A phenylalanine on a target helix is the landmark of this site: a broad aromatic face with acidic side chains close by on the same helix. Beyond it lie a greasy patch and a short run of strand. The target is a DUF1902 domain-containing protein from Alphaproteobacteria, and the binder is a 73-residue minibinder.

Target sequence: MQKSFYVRALWDDDVKRWYSESDIHGLAIETDTLDEFEEVLFDVAADLIIANHFSKDDIASMPLRELMPAIVWERPREKAA

Starting binder sequence: MSLSKEELKSLIKEAFGEEEAEEKVKILEEKYGPGGWVRLFNEIASHFKEQAGDESFAKFLAKPFVKLVLAKQ

The predicted pose of the binder on its target:
Amino acid sequence: MQKSFYVRALWDDDVKRWYSESDIHGLAIETDTLDEFEEVLFDVAADLIIANHFSKDDIASMPLRELMPAIVWERPREKAA
Amino acid sequence: MSLSKEELKSLIKEAFGEEEAEEKVKILEEKYGPGGWVRLFNEIASHFKEQAGDESFAKFLAKPFVKLVLAKQ
Repeated sequence: MQKSFYVRALWDDDVKRWYSESDIHGLAIETDTLDEFEEVLFDVAADLIIANHFSKDDIASMPLRELMPAIVWERPREKAA
Repeated sequence: MSLSKEELKSLIKEAFGEEEAEEKVKILEEKYGPGGWVRLFNEIASHFKEQAGDESFAKFLAKPFVKLVLAKQ
């Protein structure tokens, strides 16, 4: 059973920072720039997914191809006005 | 999608640091053979390419790939 997760960076216009919206439990990112956001995301996402979304039994019994998490990260580029 | 062994080693070094990366690569080679783990990674990455729409997702895959292989021991 392959798990799929999403991550979005949302802009908070009051404080002028990017913050995370995600179904990865424990993920909380807030940064000044998208480059910083993406760097933190790459650093922590795998650890949080493995810690919070997998059991040891599933890891031991399932083929690696089915275990590998799908992380859907769509870096903001252009917004509708 | 096809990353070279050296590109994959570089991603592992970025994720774990150079010293731990050498140990992680040795374990991968012992478990799947020197070319086997590279082929396995690239098969998985090709599956995910259609989900991400580009190749930046490879950074997301290297860390969980290594951690899950080690966890299955």

The landmark is target Phe42. Around it sit target Asp35, Glu38, Glu39, Asp43 and Asp47; the greasy patch includes target Ile50, Leu64, Leu67 and Met68, with target Arg65 at its edge. The binder meets this surface with its helices 3 and 4. Every structure and every binding outcome below is computed; none is measured.

### Trial 1: position 64

The swap is Pro64Ala, in binder helix 4. The proline packs against target Ala46 and Pro69.

Annotation for the binder: Pro64Ala is predicted to make it bind the target better, and the swap is carried forward. Ala64 now rests on target Met68. Elsewhere, binder Gln51 gains a hydrogen bond to the backbone of target Ile71, while binder Phe60 loses target Leu41 and Trp73. Alanine is smaller and suits the middle of a helix better than proline, which probably helps.

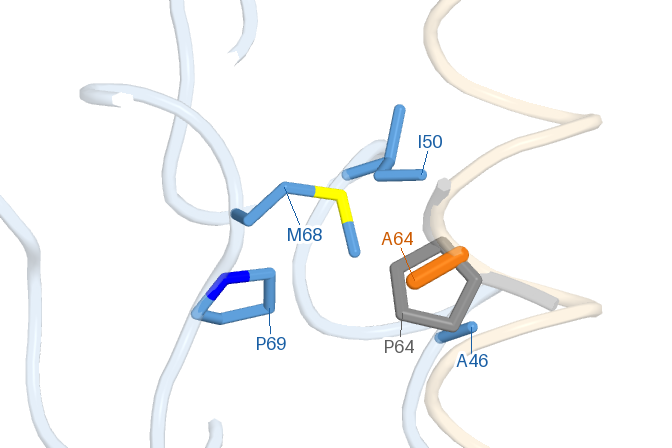
Pro64Ala, with the old side chain in gray, the new one in orange and target Ala46, Ile50, Met68 and Pro69 in blue. In every panel, a dashed line is a polar contact in that particular model; the discussion ignores those that don't recur across predictions.

### Trial 2: positions 51, 59, 67 and 72

This variant combines Gln51Glu + Lys59Arg + Lys67Ile + Lys72Arg. Gln51, in helix 3, bonds to the backbone of target Ile71. The others are in helix 4: Lys59 has no lasting contact, Lys67 pairs with target Asp47 and lies on Ile50, and Lys72 bonds to the backbones of target Ile59 and Met62.

The four swaps may render the binder more potent than the current lead, by prediction, and all are kept. Arg59 forms a salt bridge with target Asp43, Ile67 packs on target Ala46, Asp47 and Ile50, and Arg72 repeats the lysine's contacts. Glu51 touches nothing steadily. The greasy isoleucine plausibly suits target Ile50, though the group hides each swap's share.

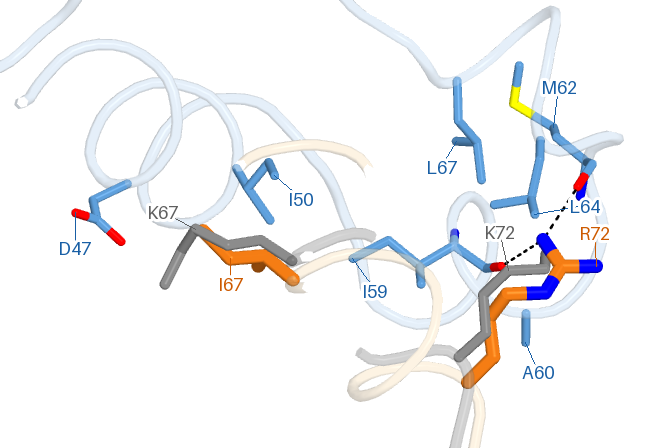
Lys72Arg and Lys67Ile, with target Asp47, Ile50, Ile59, Ala60, Met62, Leu64 and Leu67.

### Trial 3: positions 47, 60 and 71

Next comes His47Asp + Phe60Tyr + Ala71Leu. His47, in helix 3, has no steady partner. In helix 4, Phe60 packs on target Phe42, Ala45, Ala46, Pro69 and Ile71, and Ala71 packs on target Ile59.

Scored as a variant, the trio gets a predicted verdict of beneficial, and it joins the current lead. Binder Asp47 forms a salt bridge with target Arg65, whose side also gains a hydrogen bond from the backbone of binder Glu43. Tyr60 keeps most of the phenylalanine's packing and bonds to the backbone of target Pro69. Leu71 stays on target Ile59. Opposite charges at Arg65 are a likely contributor.

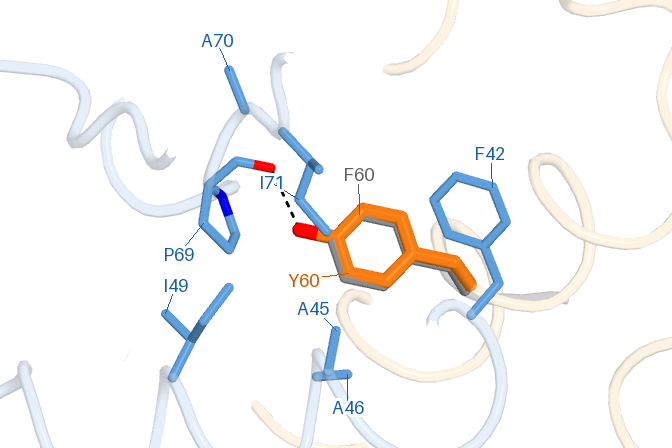
Phe60Tyr, with target Phe42, Ala45, Ala46, Ile49, Pro69, Ala70 and Ile71.

### Trial 4: positions 43, 46, 48 and 68

The swaps are Glu43Asp + Ser46Ala + Phe48His + Leu68Ser. In helix 3, Glu43 holds target Arg65 through its backbone, Ser46 only grazes Arg65, and Phe48 packs on target Met68, Pro69 and Ala70. Leu68, in helix 4, fills the patch formed by target Ile50, Phe54, Leu64, Leu67 and Met68.

Classification of this mutant: affinity-reducing, as predicted, so the current lead stands. Asp43 forms a salt bridge with target Arg65 and His48 bonds to the backbone of target Met68, but Ser68 reaches only target Leu67. A small polar side chain in a greasy patch is the likeliest weakness.

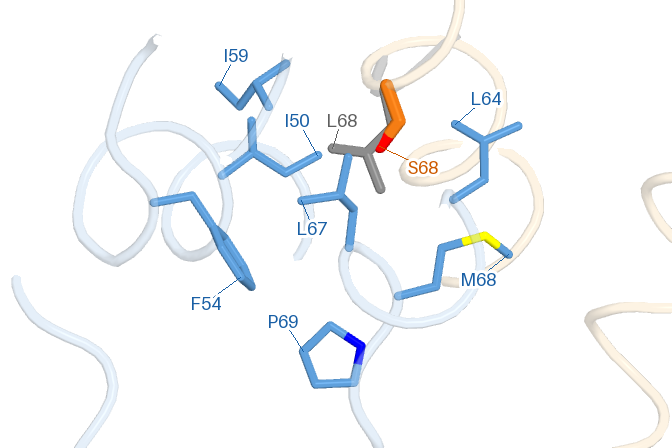
Leu68Ser, with target Ile50, Phe54, Ile59, Leu64, Leu67, Met68 and Pro69.

### Trial 5: positions 51, 56 and 72

Here the variant is Glu51Arg + Ser56Arg + Arg72Gln. Glu51 has no steady contact, Ser56 in helix 4 sits on target Phe42, and Arg72 bonds to the backbones of target Ile59 and Met62.

Annotation for the binder: these swaps are predicted to make it bind the target better, and they are carried forward. Arg56 forms salt bridges with target Asp35, Glu38 and Glu39 while still covering Phe42, despite lying near target Arg75. Gln72 retains both backbone bonds; Arg51 finds no steady partner. Positive charge among three acids is the probable gain.

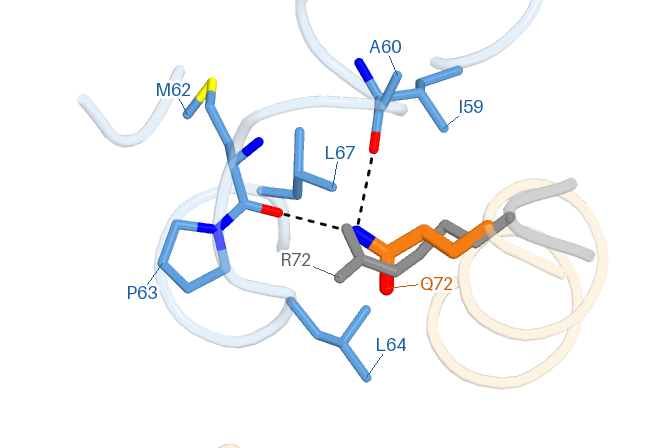
Arg72Gln, with target Ile59, Ala60, Met62, Pro63, Leu64 and Leu67.

### Trial 6: positions 56, 59 and 63

Three helix 4 residues change: Arg56Gln + Arg59Trp + Lys63Tyr. Arg56 pairs with target Asp35, Glu38 and Glu39; Arg59 pairs with target Glu39; Lys63 pairs with target Asp47 and bonds to the backbone of Asp43.

The trio may render the binder far less potent than the current lead, on prediction, and is dropped. The model no longer settles on a trustworthy placement, so new contacts cannot be read. All three swaps remove positive charge facing acids, which probably matters.

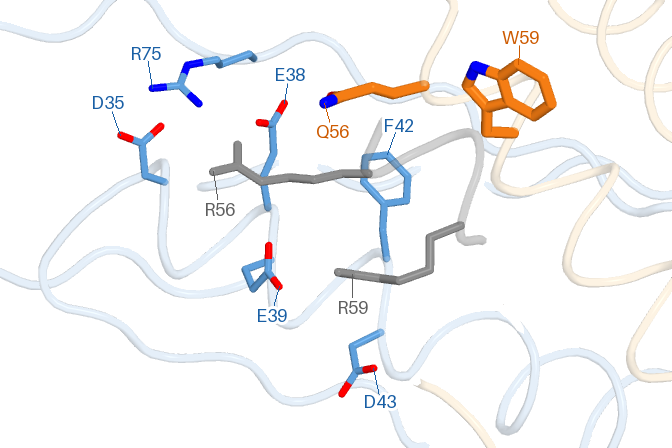
Arg56Gln and Arg59Trp, laid onto the earlier design's pose, with target Asp35, Glu38, Glu39, Phe42, Asp43 and Arg75.

### Trial 7: positions 47, 64 and 68

The variant carries Asp47Met + Ala64Glu + Leu68Phe. Binder Asp47 pairs with target Arg65, Ala64 rests on target Met68, and Leu68 fills the greasy patch.

The predicted verdict is detrimental, and strongly so; the current lead stays. No reliable arrangement emerges to show what the new side chains do. Methionine cannot pair with Arg65, one likely cost among three swaps.

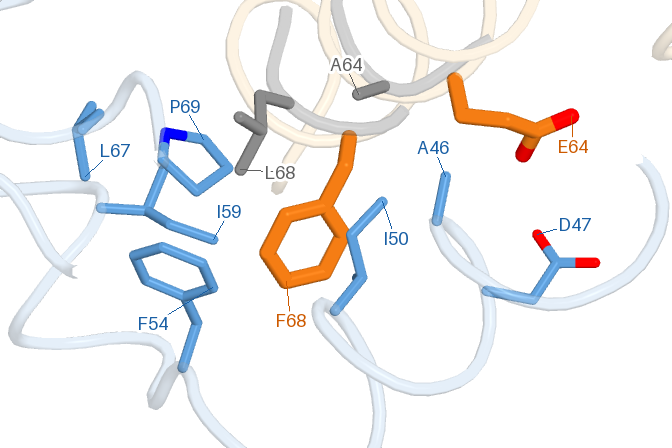
Leu68Phe and Ala64Glu, with target Ala46, Asp47, Ile50, Phe54, Ile59, Leu67 and Pro69.

### Trial 8: positions 48, 61, 65 and 67

This set is Phe48Met + Leu61Val + Phe65Tyr + Ile67Leu. Phe48 covers target Met68, Pro69 and Ala70; Leu61 brushes Met68; Phe65 packs on target Leu64 and Met68; Ile67 lies on target Ile50.

Classification: affinity-reducing by a wide margin, as modelled, and nothing is kept. The predicted pose is too uncertain to yield contacts. The swaps are mostly mild, and the old contacts do not explain so large a fall.

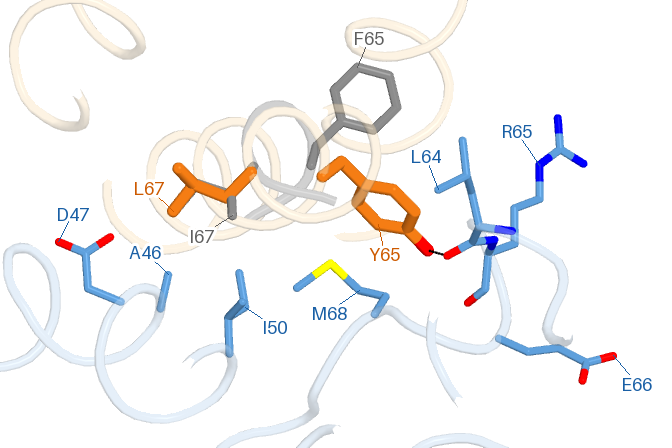
Ile67Leu and Phe65Tyr, with target Ala46, Asp47, Ile50, Leu64, Arg65, Glu66 and Met68.

### Trial 9: positions 57, 59, 61 and 72

The helix 4 swaps are Phe57Ala + Arg59Glu + Leu61Phe + Gln72Glu. Phe57 packs on target Phe42, Arg59 pairs with target Glu39, Leu61 skims Met68, and Gln72 bonds to the backbones of target Ile59 and Met62.

Annotation for the binder: the set is predicted to make it bind the target far worse, so the current lead remains. Again the placement is unreliable. Glu59 would set negative charge against negative Glu39, a plausible part of the loss.

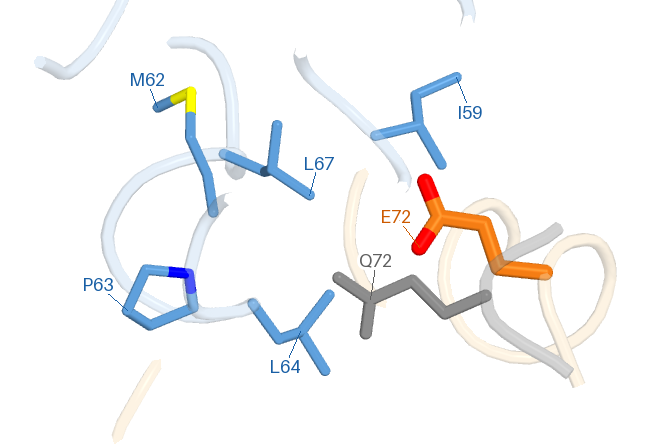
Gln72Glu, laid onto the earlier design's pose, with target Ile59, Met62, Pro63, Leu64 and Leu67.

### Trial 10: positions 59, 61, 68 and 72

Now the swaps are Arg59His + Leu61Asn + Leu68Ile + Gln72Leu. The old residues supply the Glu39 salt bridge, a light touch on Met68, the filling of the greasy patch, and the backbone bonds at target Ile59 and Met62.

Together they may render the binder much less potent than the current lead, by prediction, and are discarded. No dependable interface can be read. Leu72 has no polar group to replace glutamine's hydrogen bonds, which may contribute.

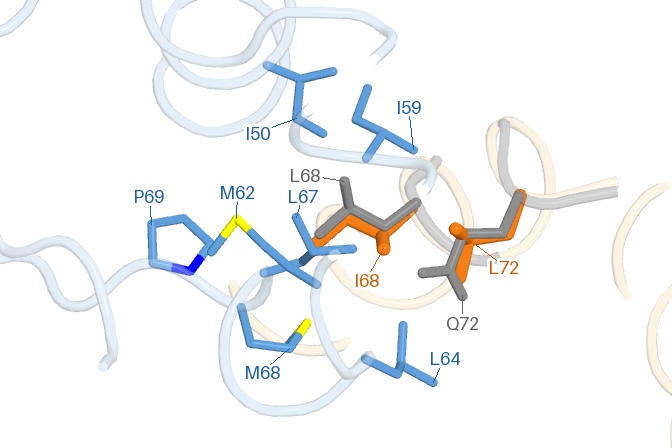
Leu68Ile and Gln72Leu, with target Ile50, Ile59, Met62, Leu64, Leu67, Met68 and Pro69.

### Trial 11: positions 43, 50, 64 and 71

This variant is Glu43Asn + Glu50Trp + Ala64Leu + Leu71Gln. Glu43 holds target Arg65 through its backbone, Glu50 in helix 3 is without a partner, Ala64 rests on target Met68, and Leu71 packs on target Ile59.

The predicted verdict is detrimental, and the current lead stands. Yet Asn43 keeps the backbone bond and adds another to Arg65, Leu64 reaches target Ala46, Ile50 and Met68, and Gln71 stays on Ile59. Trp50 finds no partner. The contacts do not account for the decline.

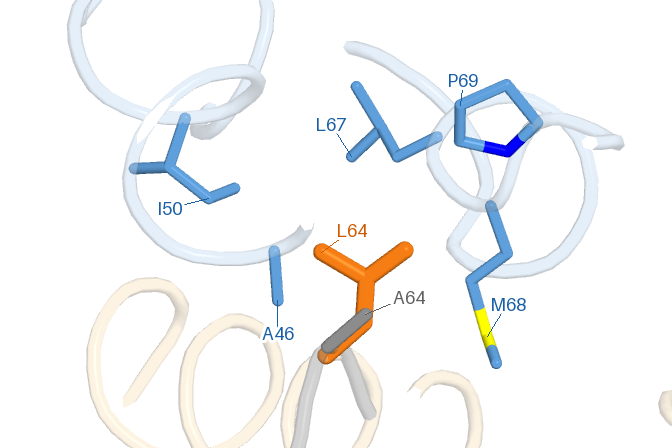
Ala64Leu, with target Ala46, Ile50, Leu67, Met68 and Pro69.

### Trial 12: positions 56, 68, 71 and 72

The helix 4 set is Arg56Glu + Leu68Phe + Leu71Lys + Gln72Glu. Arg56 pairs with three target acids, Leu68 fills the greasy patch, Leu71 covers target Ile59, and Gln72 bonds to the backbones of Ile59 and Met62.

Classification: strongly affinity-reducing, as predicted; the swaps are not kept. The modelled pose cannot be trusted for detail. Glu56 would face target Asp35, Glu38 and Glu39 with like charge, a likely penalty.

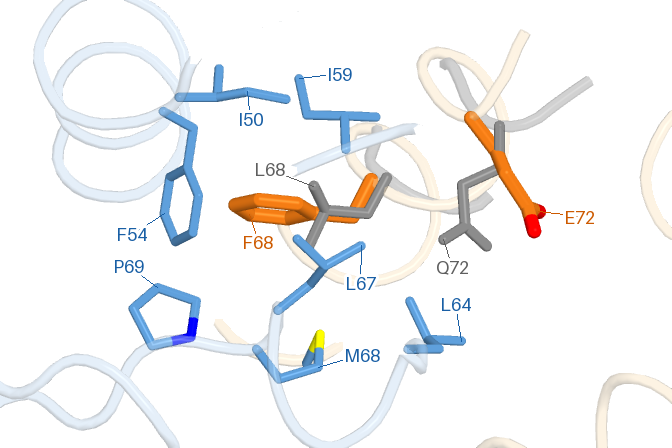
Leu68Phe and Gln72Glu, with target Ile50, Phe54, Ile59, Leu64, Leu67, Met68 and Pro69.

### Trial 13: positions 47, 64 and 68

The swaps are Asp47Asn + Ala64Ser + Leu68Arg. Binder Asp47 pairs with target Arg65, Ala64 rests on Met68, and Leu68 occupies the greasy patch.

Annotation for the binder: the trio is predicted to make it bind the target far worse, leaving the current lead in place. Asn47 only grazes Arg65, and Ser64 still touches Met68. Arg68 keeps target Ile50 and Leu67, bonding to the latter's backbone, but loses Phe54, Leu64 and Met68. Charge fits poorly among greasy side chains, a probable factor.

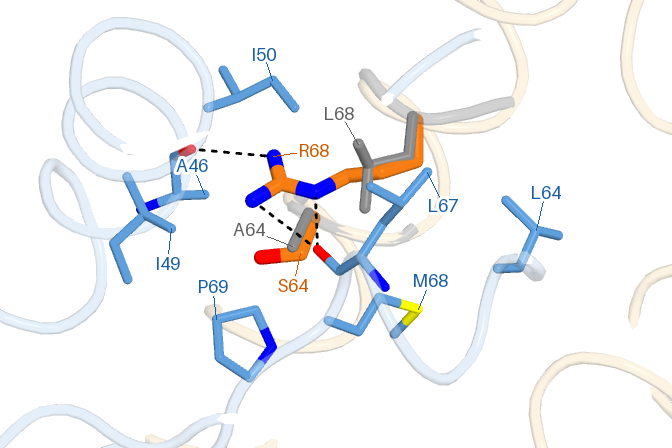
Leu68Arg and Ala64Ser, with target Ala46, Ile49, Ile50, Leu64, Leu67, Met68 and Pro69.

### Trial 14: position 31

A single swap, Lys31Gln, falls in binder helix 2, where the lysine has no steady target contact.

It may render the binder equally potent, by prediction, and the current lead is left unchanged. Gln31 has no target contact either, which fits a position away from the interface.

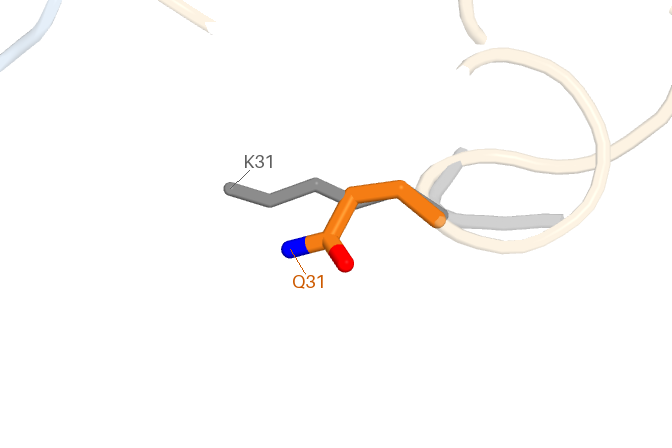
Lys31Gln, with no target residue close enough to be drawn.

### Trial 15: positions 27, 30, 54 and 55

The variant is Ile27Val + Glu30Lys + Asp54Asn + Glu55Pro. Ile27 and Glu30, in helix 2, and Glu55, at the start of helix 4, have no steady target contact. Asp54, in the loop before helix 4, sits near target Glu38 with like charge.

The predicted verdict is beneficial, and all four swaps enter the current lead. Asn54 now hydrogen-bonds to target Glu38, and Arg56 also packs on target Glu39. Relieving the repulsion at Glu38 is a likely help, though the other three swaps may matter too.

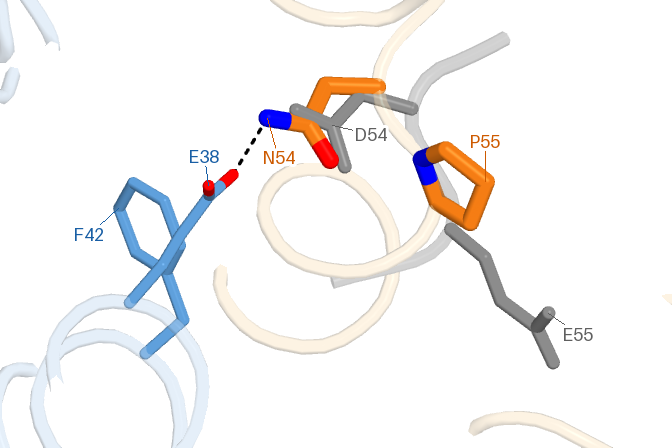
Asp54Asn and Glu55Pro, with target Glu38 and Phe42.

### Trial 16: positions 32, 43, 47 and 67

The swaps are Tyr32Glu + Glu43Tyr + Asp47Gln + Ile67Ser. Tyr32, in helix 2, grazes target Leu64; Glu43 and Asp47 hold target Arg65; Ile67 packs on target Ala46 and Ile50.

Classification: affinity-reducing, and heavily, as predicted; the current lead stays. Tyr43 packs on Arg65, but Gln47 scarcely meets it, Ser67 barely reaches Ile50, and Glu32 touches nothing. Losing the charge pair at Arg65 is one probable cause.

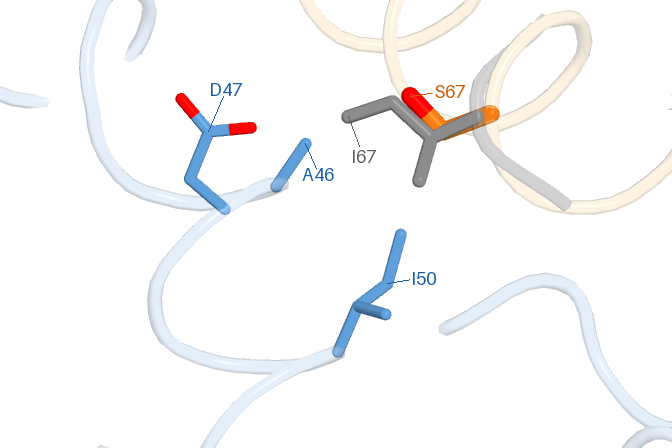
Ile67Ser, with target Ala46, Asp47 and Ile50.

### The design that stands

The variant from trial 15 is the overall best, predicted to bind far better than the starting design.

Final binder sequence: MSLSKEELKSLIKEAFGEEEAEEKVKVLEKKYGPGGWVRLFNEIASDFKERAGNPRFARYLAKAFVILVLLQQ

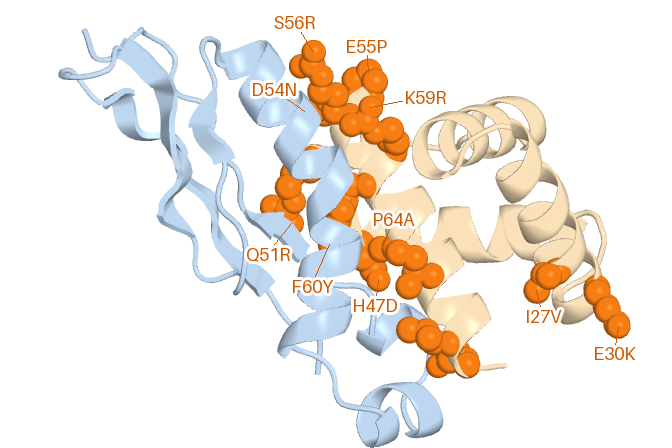
The whole final complex, with the target in pale blue, the binder in pale orange and the side chains that differ from the start as orange spheres.

### What this target wants from a binder

Only Pro64Ala and Lys31Gln were tried alone, so the other lessons come from groups and remain tentative.

Against the acidic helix, the predictions favor positive charge at binder positions 56, 59 and 63. Losing it or reversing it appears only in groups that fall far behind. Asparagine at 54 is favored over aspartate beside target Glu38. Aromatic residues at 57 and 60 cover target Phe42, and tyrosine at 60 adds a backbone bond.

At target Arg65, the predictions favor aspartate at binder position 47; methionine, asparagine and glutamine all appear in much weaker groups. Glutamate at 43 also outlasts its replacements.

For the greasy patch, leucine at 68 is the steadiest choice: serine, phenylalanine, isoleucine and arginine all arrive with losses. Phenylalanine at 48 and 65 and isoleucine at 67 complete the cover. Alanine at 64 is favored over proline, and larger or more polar replacements come only in weaker groups.

At 72, lysine, arginine and glutamine all reach the backbones of target Ile59 and Met62, while glutamate and leucine appear only in failing company. Above all, the predictions advise against negative charge facing the acidic helix, and against polar or charged side chains in the greasy patch.